The target is a putative nucleic acid-binding protein from Chromatiaceae that contains a PIN domain.

Target sequence: MKPSAFVDTGYWIALLDGRDQYHRVAKELLPRLLGSYRVVLSEFVLFETLTYLNCSVGRHDLAVRFLDKVAAGRFDIVEVGQPVKAQALALFRQYADKDFSVTDCCSFVVMRDAGIGCFAGFDAHFEQMGCVSLLKRS

Starting nanobody, numbered sequentially along its chain: QVQLVETGGGLVQPGGSLRLSCTASGFTFSKSIMTWYRQAPGKQRELVAVIVVSSGETNYTDSVRGRFTISRDNTKNMVYLQMNSLKPEDTAVYYCNVMLSSSWGQGTQVTVSS

In silico complex, binder last:
């Protein structure tokens, strides 16, 4: 049984955009990520990634490529329903001194609820909240 | 409310061992993700080890992998950190916490020196 890993928006962008400063690091992790873990992301991470690739990176082709990978059924996409949204918004209100996005707060709730203690991404907020980065493991 | 009590710290020589304990309350332990952190003087608190209490799955930072072991006892709502092959660089105050909590215990001091 493979353990689960939560994969954040920053990892997907770094993996797919060859100009991203973390592209090489993201590519180097990919074989271990896919080979050793069940890959999990929330639907908010999915939508944030697609929007960023298309609108901020300006690469519709990369967004479609990501969407095609998701459609192939290789990743577990967690629906962000009302119970998760409510808890995420409560976290958002609670951590007024942090730069947490609402997407980050949803990710934290999803990880706790699914029993996922590690992530792939570059956002220090996940480590601040008690998750181990796969990029800091060999 | 979340309450965390860390014990088991002390002074040890390089190469020695210590076992830290964390007593936790104020949340459903069996469904939690528990983490050990450490903070050396003048540095930011850093993550050391994580355990998913329900499954027993563990993860470690590279600096402690192979030397430290996180474990839990579901019947006592306790988490442990077995620290072997201790180095001076491991000197810090060690804290446990539960994922998403902003509450902290007092921590337990670990000092590794000859």
């Amino acid at each position: 049984m493979k353990p689960s890993a939560f994969v954040d928006t920053g990892y997907w962008i770094a993996l797919l955009d060859g100009r991203d400063q973390y592209h090489r690091v993201a590519k180097e992790l990919l074989p271990r990520l896919l080979g050793s873990y069940r890959v999990v992301l929330s639907e908010f991470v999915l939508f944030e990634t697609l929007t960023y690739l298309n609108c901020s990176v300006g690469r519709h082709d990369l967004a479609v490529r990501f969407l095609d990978k998701v459609a192939a059924g290789r990743f577990d996409i967690v629906e962000v329903g009302q119970p998760v949204k409510a808890q995420a918004l409560a976290l958002f209100r609670q951590y007024a001194d942090k730069d947490f996005s609402v997407t980050d707060c949803c990710s934290f709730v999803v990880m706790r609820d699914a029993g996922i203690g590690c992530f792939a991404g570059f956002d220090a907020h996940f480590e601040q909240m008690g998750c181990v980065s796969l990029l800091k493991r060999s | 409310q979340v309450q965390l009590v860390e014990t088991g710290g002390g002074l040890v020589q390089p190469g020695g061992s210590l076992r830290l304990s964390c007593t936790a309350s104020g949340f459903t332990f069996s469904k939690s993700i528990m983490t050990w952190y450490r903070q050396a003087p003048g540095k930011q608190r850093e993550l050391v080890a994580v355990i998913v209490v329900s499954s027993g799955e563990t993860n470690y930072t590279d600096s402690v992998r192979g030397r430290f072991t996180i474990s839990r006892d579901n019947t006592k709502n306790m988490v442990y950190l077995q620290m072997n092959s201790l180095k001076p660089e491991d000197t810090a105050v060690y804290y446990c916490n539960v994922m998403l909590s902003s509450s902290w215990g007092q921590g337990t001091q670990v000092t590794v020196s000859s």

All the structures and binding effects described here are computed predictions, not measurements.

## Trial 1

Do I to L at position 33 and S to K at position 102 make the nanobody a better binder, a worse one or an equivalent one? A better one, by prediction, so this variant becomes the baseline, the best design so far.

In the binder's CDR1 loop, I33 rests against the target's G115. Leucine branches farther from the backbone and reaches the target's R112 as well. In CDR3, S102 touches only the target's Y95, whereas the long, positive K102 lies along Q94 and Y95, hydrogen-bonds to the Q94 backbone and forms a salt bridge with D97. Nearby, the backbone hydrogen bond to Y95 passes from the binder's L100 to its S101, and L100 loses contact with the target's M129. Either substitution could account for the gain.

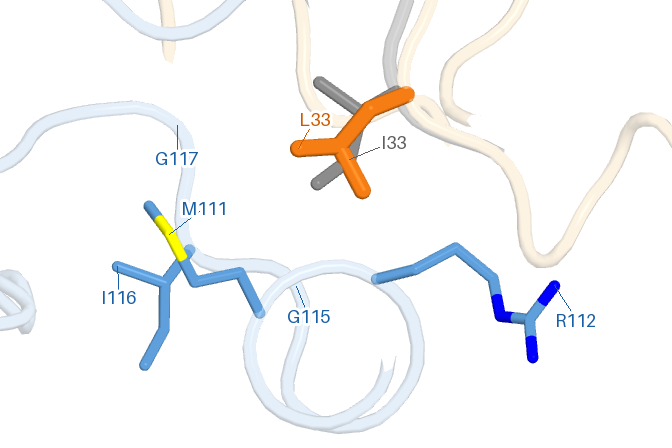
I to L at position 33, with the old side chain in gray, the new one in orange and target residues, including R112 and G115, in blue. In every panel, a dashed line is a polar contact in that particular model; the text follows the consensus of the predictions, so the two can differ.

## Trial 2

Does a variant with L to I at position 33 and K to D at position 102 outperform the baseline? No, it is predicted to bind less well, and the baseline stands.

I33 gives up the target's R112. D102 still contacts Y95, but it loses Q94 and sets a negative charge beside the target's D97, where lysine made a salt bridge. The binder's L100 recovers its contacts with Y95 and M129, while V50 loses the target's G117. Charge repulsion is a plausible cause, though it cannot be separated from the change at 33.

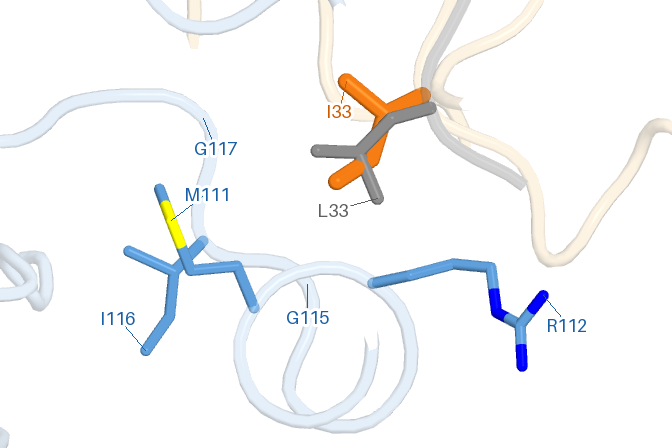
L to I at position 33, near target residues M111, R112 and G115.

## Trial 3

Do K to R at position 31, L to F at position 33 and L to D at position 100 favor binding or disfavor it? They strongly disfavor it in the prediction, and none is kept.

The variant has no reliable placement on the target, so only the old contacts can guide us. The binder's K31 merely grazes R112, and L33 meets R112 and G115. L100, in CDR3, nestles against the target's L91, F108, V109 and R112. Aspartate would bring a charge into that largely oily patch, and phenylalanine might crowd position 33.

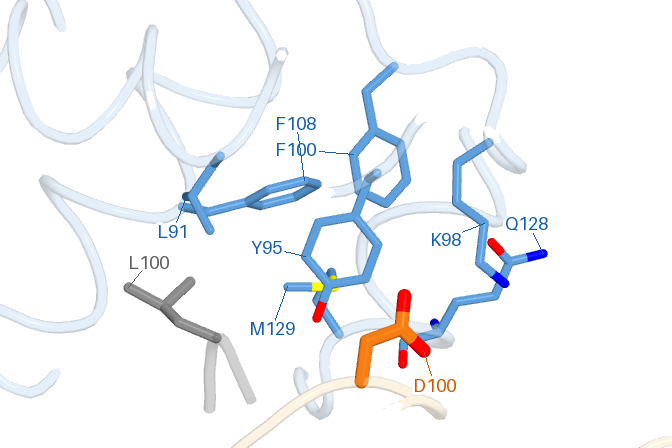
L to D at position 100, overlaid on the baseline's pose near target residues L91, Y95 and F108.

## Trial 4

Is binding better, worse or unchanged with L to Q at position 33? It is predicted to be far worse, so leucine stays.

This substitution comes alone, and it is enough to leave the binding pose uncertain. Glutamine is close to leucine in size but ends in a polar amide. The surface by the target's R112 and G115 probably suits a nonpolar side chain, which needs no hydrogen-bond partners when covered.

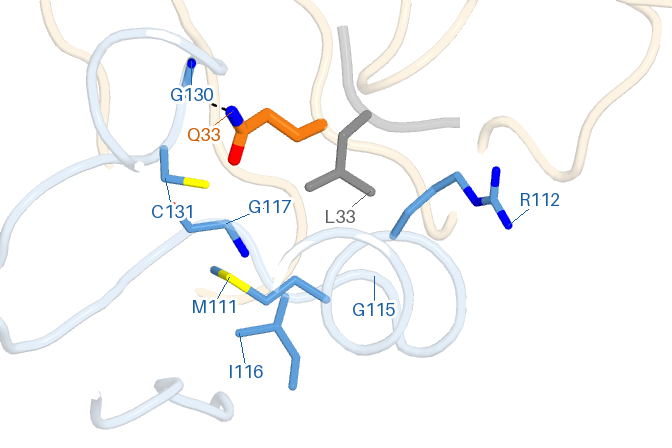
L to Q at position 33, near target residues R112, G115 and G117.

## Trial 5

Would E to S at position 57 with L to F at position 100 beat the baseline? No, the pair is predicted to fall far short and is dropped.

No dependable pose emerges. The binder's E57, in CDR2, leans on the target's P3, which a short serine may not reach. Phenylalanine keeps position 100 hydrophobic, but its rigid ring may not fit leucine's space by L91 and F108. Either could be responsible.

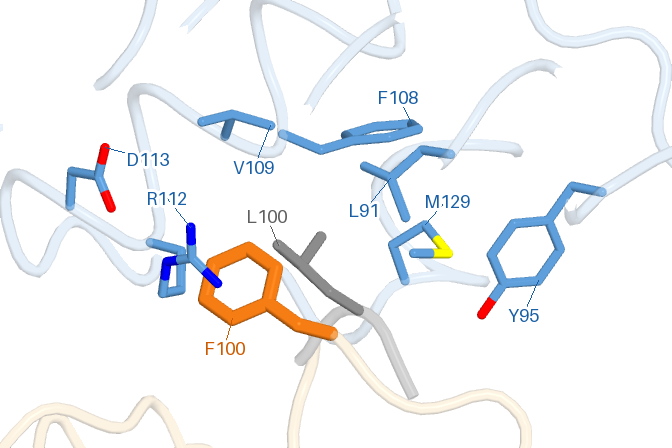
L to F at position 100, overlaid on the baseline's pose near target residues L91, F108 and V109.

## Trial 6

Do T to D at position 58 and S to T at position 101 help binding or hinder it? They are predicted to help, and both enter the baseline.

Position 58, in CDR2, has no steady contact with the target before or after. Position 101 hydrogen-bonds to the target's Y95 through its backbone, which serine and threonine do alike. The contacts do not explain the gain.

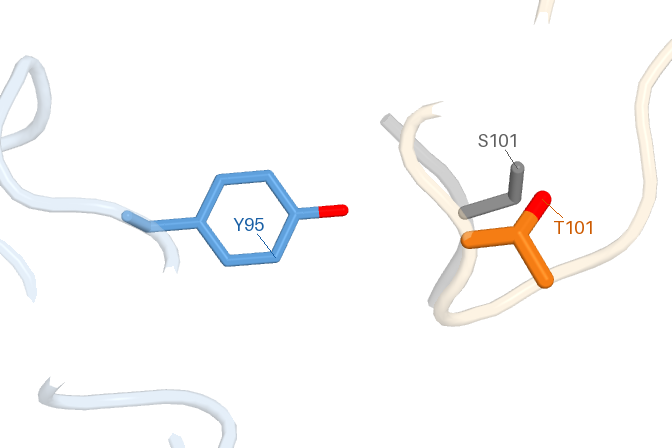
S to T at position 101, beside the target's Y95.

## Trial 7

How do V to A at position 50 and K to L at position 102 compare with the baseline: better, worse or equivalent? Much worse in predicted binding, so neither is carried forward.

The complex cannot be modelled with confidence. In CDR2, alanine trims the valine that touches the target's G117. Leucine at 102 can make neither lysine's salt bridge with D97 nor its side-chain hydrogen bond to Q94. That loss is a likely contributor, although the two substitutions are not tested apart.

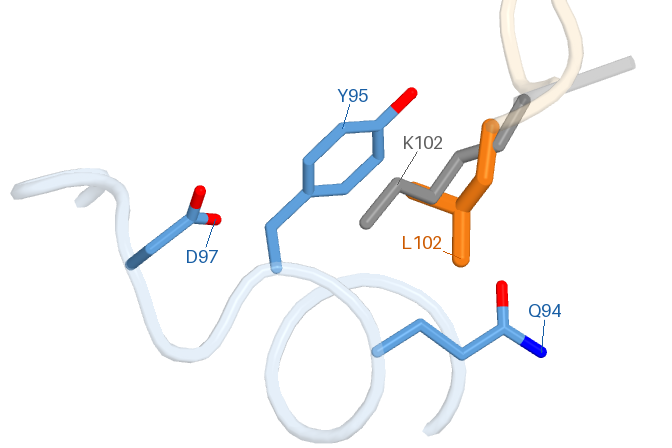
K to L at position 102, near target residues Q94, Y95 and D97.

## Trial 8

Does D to A at position 58 improve on the baseline? Yes, predicted binding improves, and A58 is kept.

Neither residue steadily touches the target, and the only contact change is that the binder's D62 stops resting on the target's K136. Removing a charge might act indirectly, but the contacts offer no explanation.

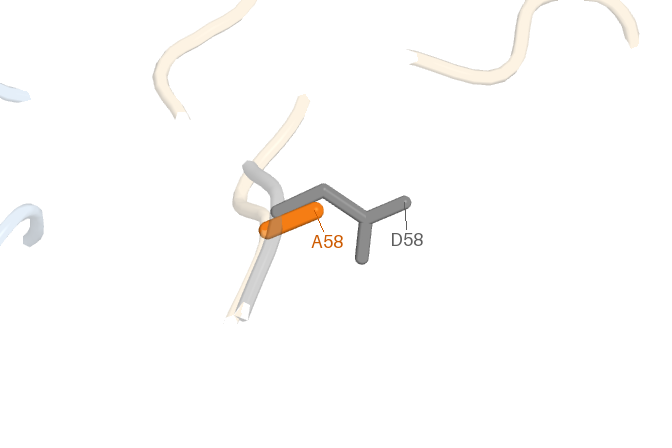
D to A at position 58, with no target residue close enough to be drawn.

## Trial 9

Do L to G at position 33, V to E at position 50 and L to F at position 100 work for binding or against it? Heavily against it, the prediction says, and the baseline is unchanged.

The variant finds no convincing pose. Glycine removes the side chain that meets the target's R112 and G115, glutamate puts a charge by G117, and phenylalanine adds bulk by L91 and F108. Any of these could disrupt the fit.

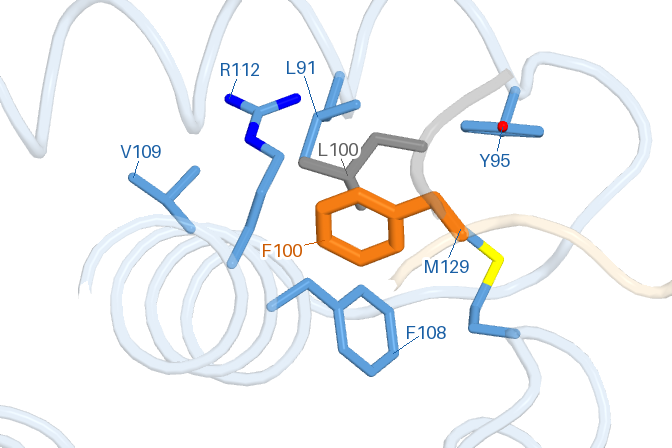
L to F at position 100, near target residues L91, F108 and R112.

## Trial 10

With K to F at position 31 and L to G at position 100, is the nanobody a stronger, weaker or similar binder? It is predicted to be far weaker, and both are discarded.

Its position on the target is unresolved. Because the binder's K31 has only a glancing contact, suspicion falls mainly on glycine, which would vacate the patch around the target's L91, F108 and V109 and could loosen CDR3.

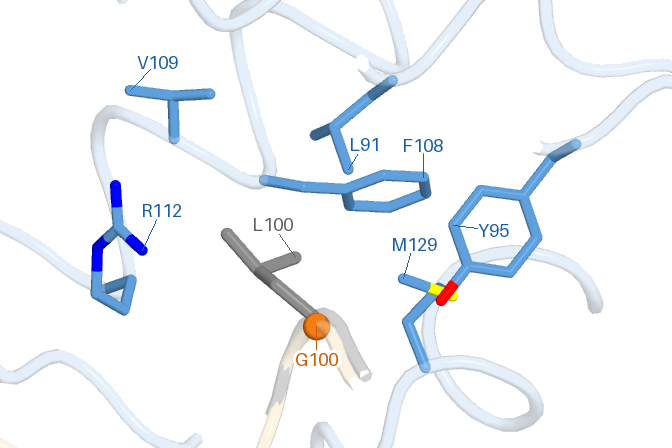
L to G at position 100, overlaid on the baseline's pose near target residues L91, F108 and V109.

## Trial 11

Can L to F at position 33 with N to S at position 59 outdo the baseline? No, predicted binding drops sharply, so the baseline holds.

There is no trustworthy pose to inspect. An aromatic ring may be too large beside the target's G115, while serine shortens the CDR2 side chain that lies on C118 and V132. Phenylalanine at 33 is never tried alone, so its role remains an inference.

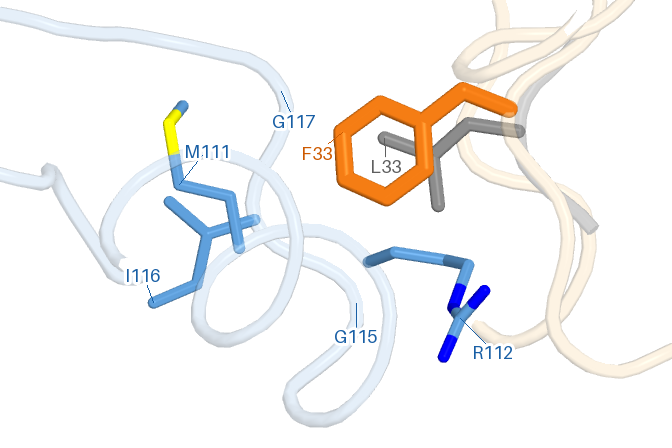
L to F at position 33, near target residues R112, G115 and G117.

## Trial 12

Does L to K at position 100 favor binding or disfavor it? It is predicted to disfavor it greatly, and leucine remains.

This substitution alone costs the design a well-defined pose. Lysine would carry a positive charge into the target's hydrophobic L91, F108 and V109 patch, next to the positive R112. Together with the aspartate, phenylalanine and glycine variants, this suggests that the site needs both leucine's oiliness and its size.

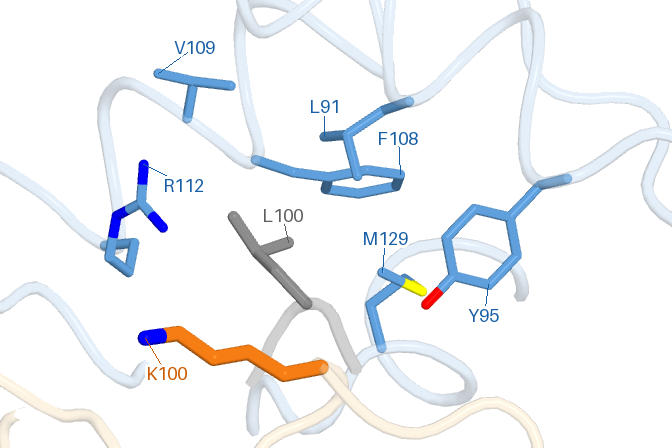
L to K at position 100, overlaid on the baseline's pose near target residues L91, F108 and R112.

## Trial 13

Do V to G at position 52 and E to K at position 57 leave binding better, worse or about the same? Far worse, as computed, so neither is adopted.

No clear binding arrangement is found. Glycine strips away the CDR2 side chain that covers the target's G115, and lysine reverses the charge beside P3. Lost packing is a reasonable guess, but the charge change may matter too.

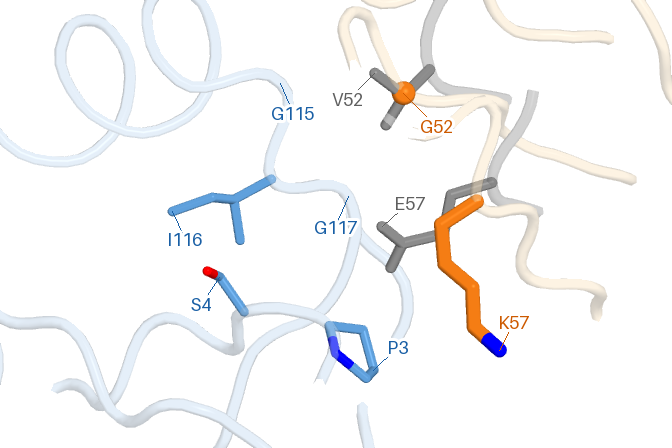
V to G at position 52 and E to K at position 57, near target residues P3 and G115.

## Trial 14

Is a variant with V to L at position 50 and V to S at position 52 an advance on the baseline? No, it is expected to bind far less well and is set aside.

Its pose is too uncertain to read. The two valines sit against the target's G117 and G115, where the lack of side chains allows a close approach. Leucine may be too bulky at 50, and serine may supply too little nonpolar surface at 52.

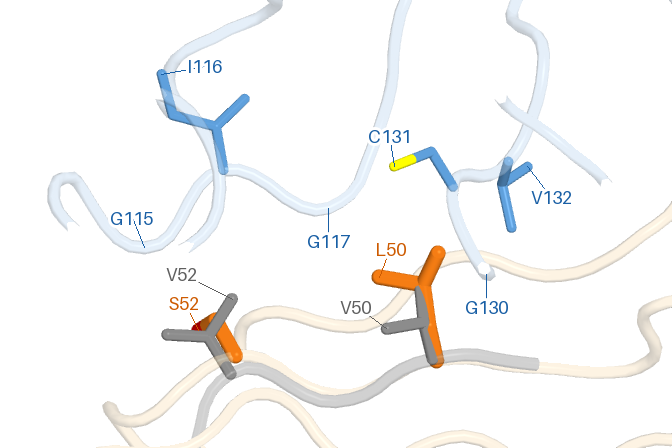
V to L at position 50 and V to S at position 52, overlaid on the baseline's pose near target residues G115 and G117.

## Trial 15

Do V to S at position 50, N to L at position 59 and T to S at position 101 help binding or hurt it? The prediction is that they help, and all are carried forward.

S50 trades valine's contact with the target's G117 for a hydrogen bond to the G130 backbone, and the binder's T35 now bonds to that backbone too. L59 keeps asparagine's contacts with C118 and V132 and extends to G117 and R137. S101 retains the backbone bond to Y95.

The binder's L33 shifts from the target's R112 toward G117 and C131, L100 loses V109, and D62 loses a hydrogen bond to the R137 backbone. The new bonds to G130 and leucine's broader packing plausibly outweigh these losses, though no substitution can be credited alone.

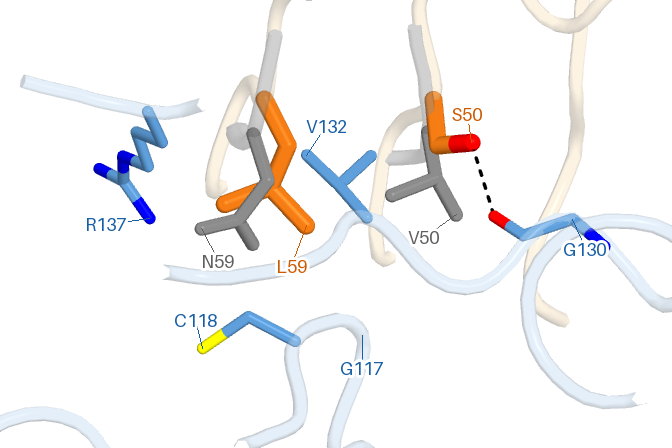
N to L at position 59 and V to S at position 50, near target residues C118, G130 and V132.

## What the target wants

The design from trial 15 is the best overall, with a confidently modelled interface and far better predicted binding than the start. It differs from the start at L33, S50, A58, L59 and K102.

Final sequence: QVQLVETGGGLVQPGGSLRLSCTASGFTFSKSLMTWYRQAPGKQRELVASIVVSSGEALYTDSVRGRFTISRDNTKNMVYLQMNSLKPEDTAVYYCNVMLSKSWGQGTQVTVSS

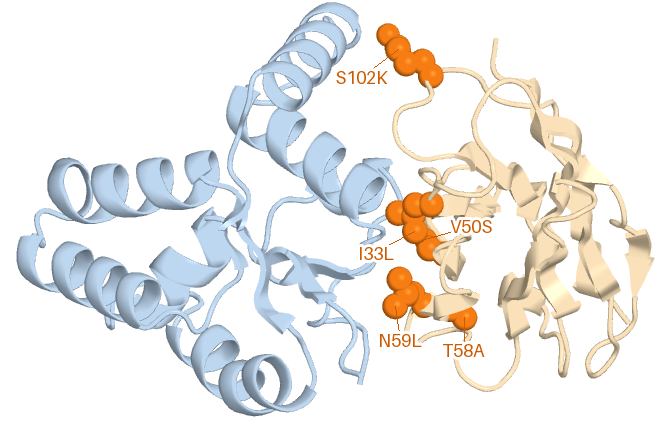
The final complex, with the target in pale blue, the binder in pale orange and the side chains that differ from the start as orange spheres.

The predictions favor a CDR3 that lays M99 and L100 on the target's helical patch around F108 and R112, with L100 reaching L91. Beside them, serine or threonine at 101 bonds to Y95 through its backbone, and a positive lysine at 102 pairs with D97.

Over the target's G115 to C118 stretch and neighboring C131 and V132, they favor moderately sized nonpolar side chains: the binder's L33, V52, L47 and L59. The target's G130 backbone takes hydrogen bonds from the hydroxyl-bearing T35, Y37 and S50, while the binder's D62 bonds to K136 and S138. Away from the contacts, alanine is preferred to aspartate at 58.

The clearest things to avoid are glutamine at 33 and lysine at 100, each predicted to be very damaging alone. With less certainty, because they come in combinations, the predictions also argue against aromatic rings or glycine at 33 and 100, aspartate at 100, alanine, leucine or glutamate at 50, shrinking V52, and giving up the positive charge at 102.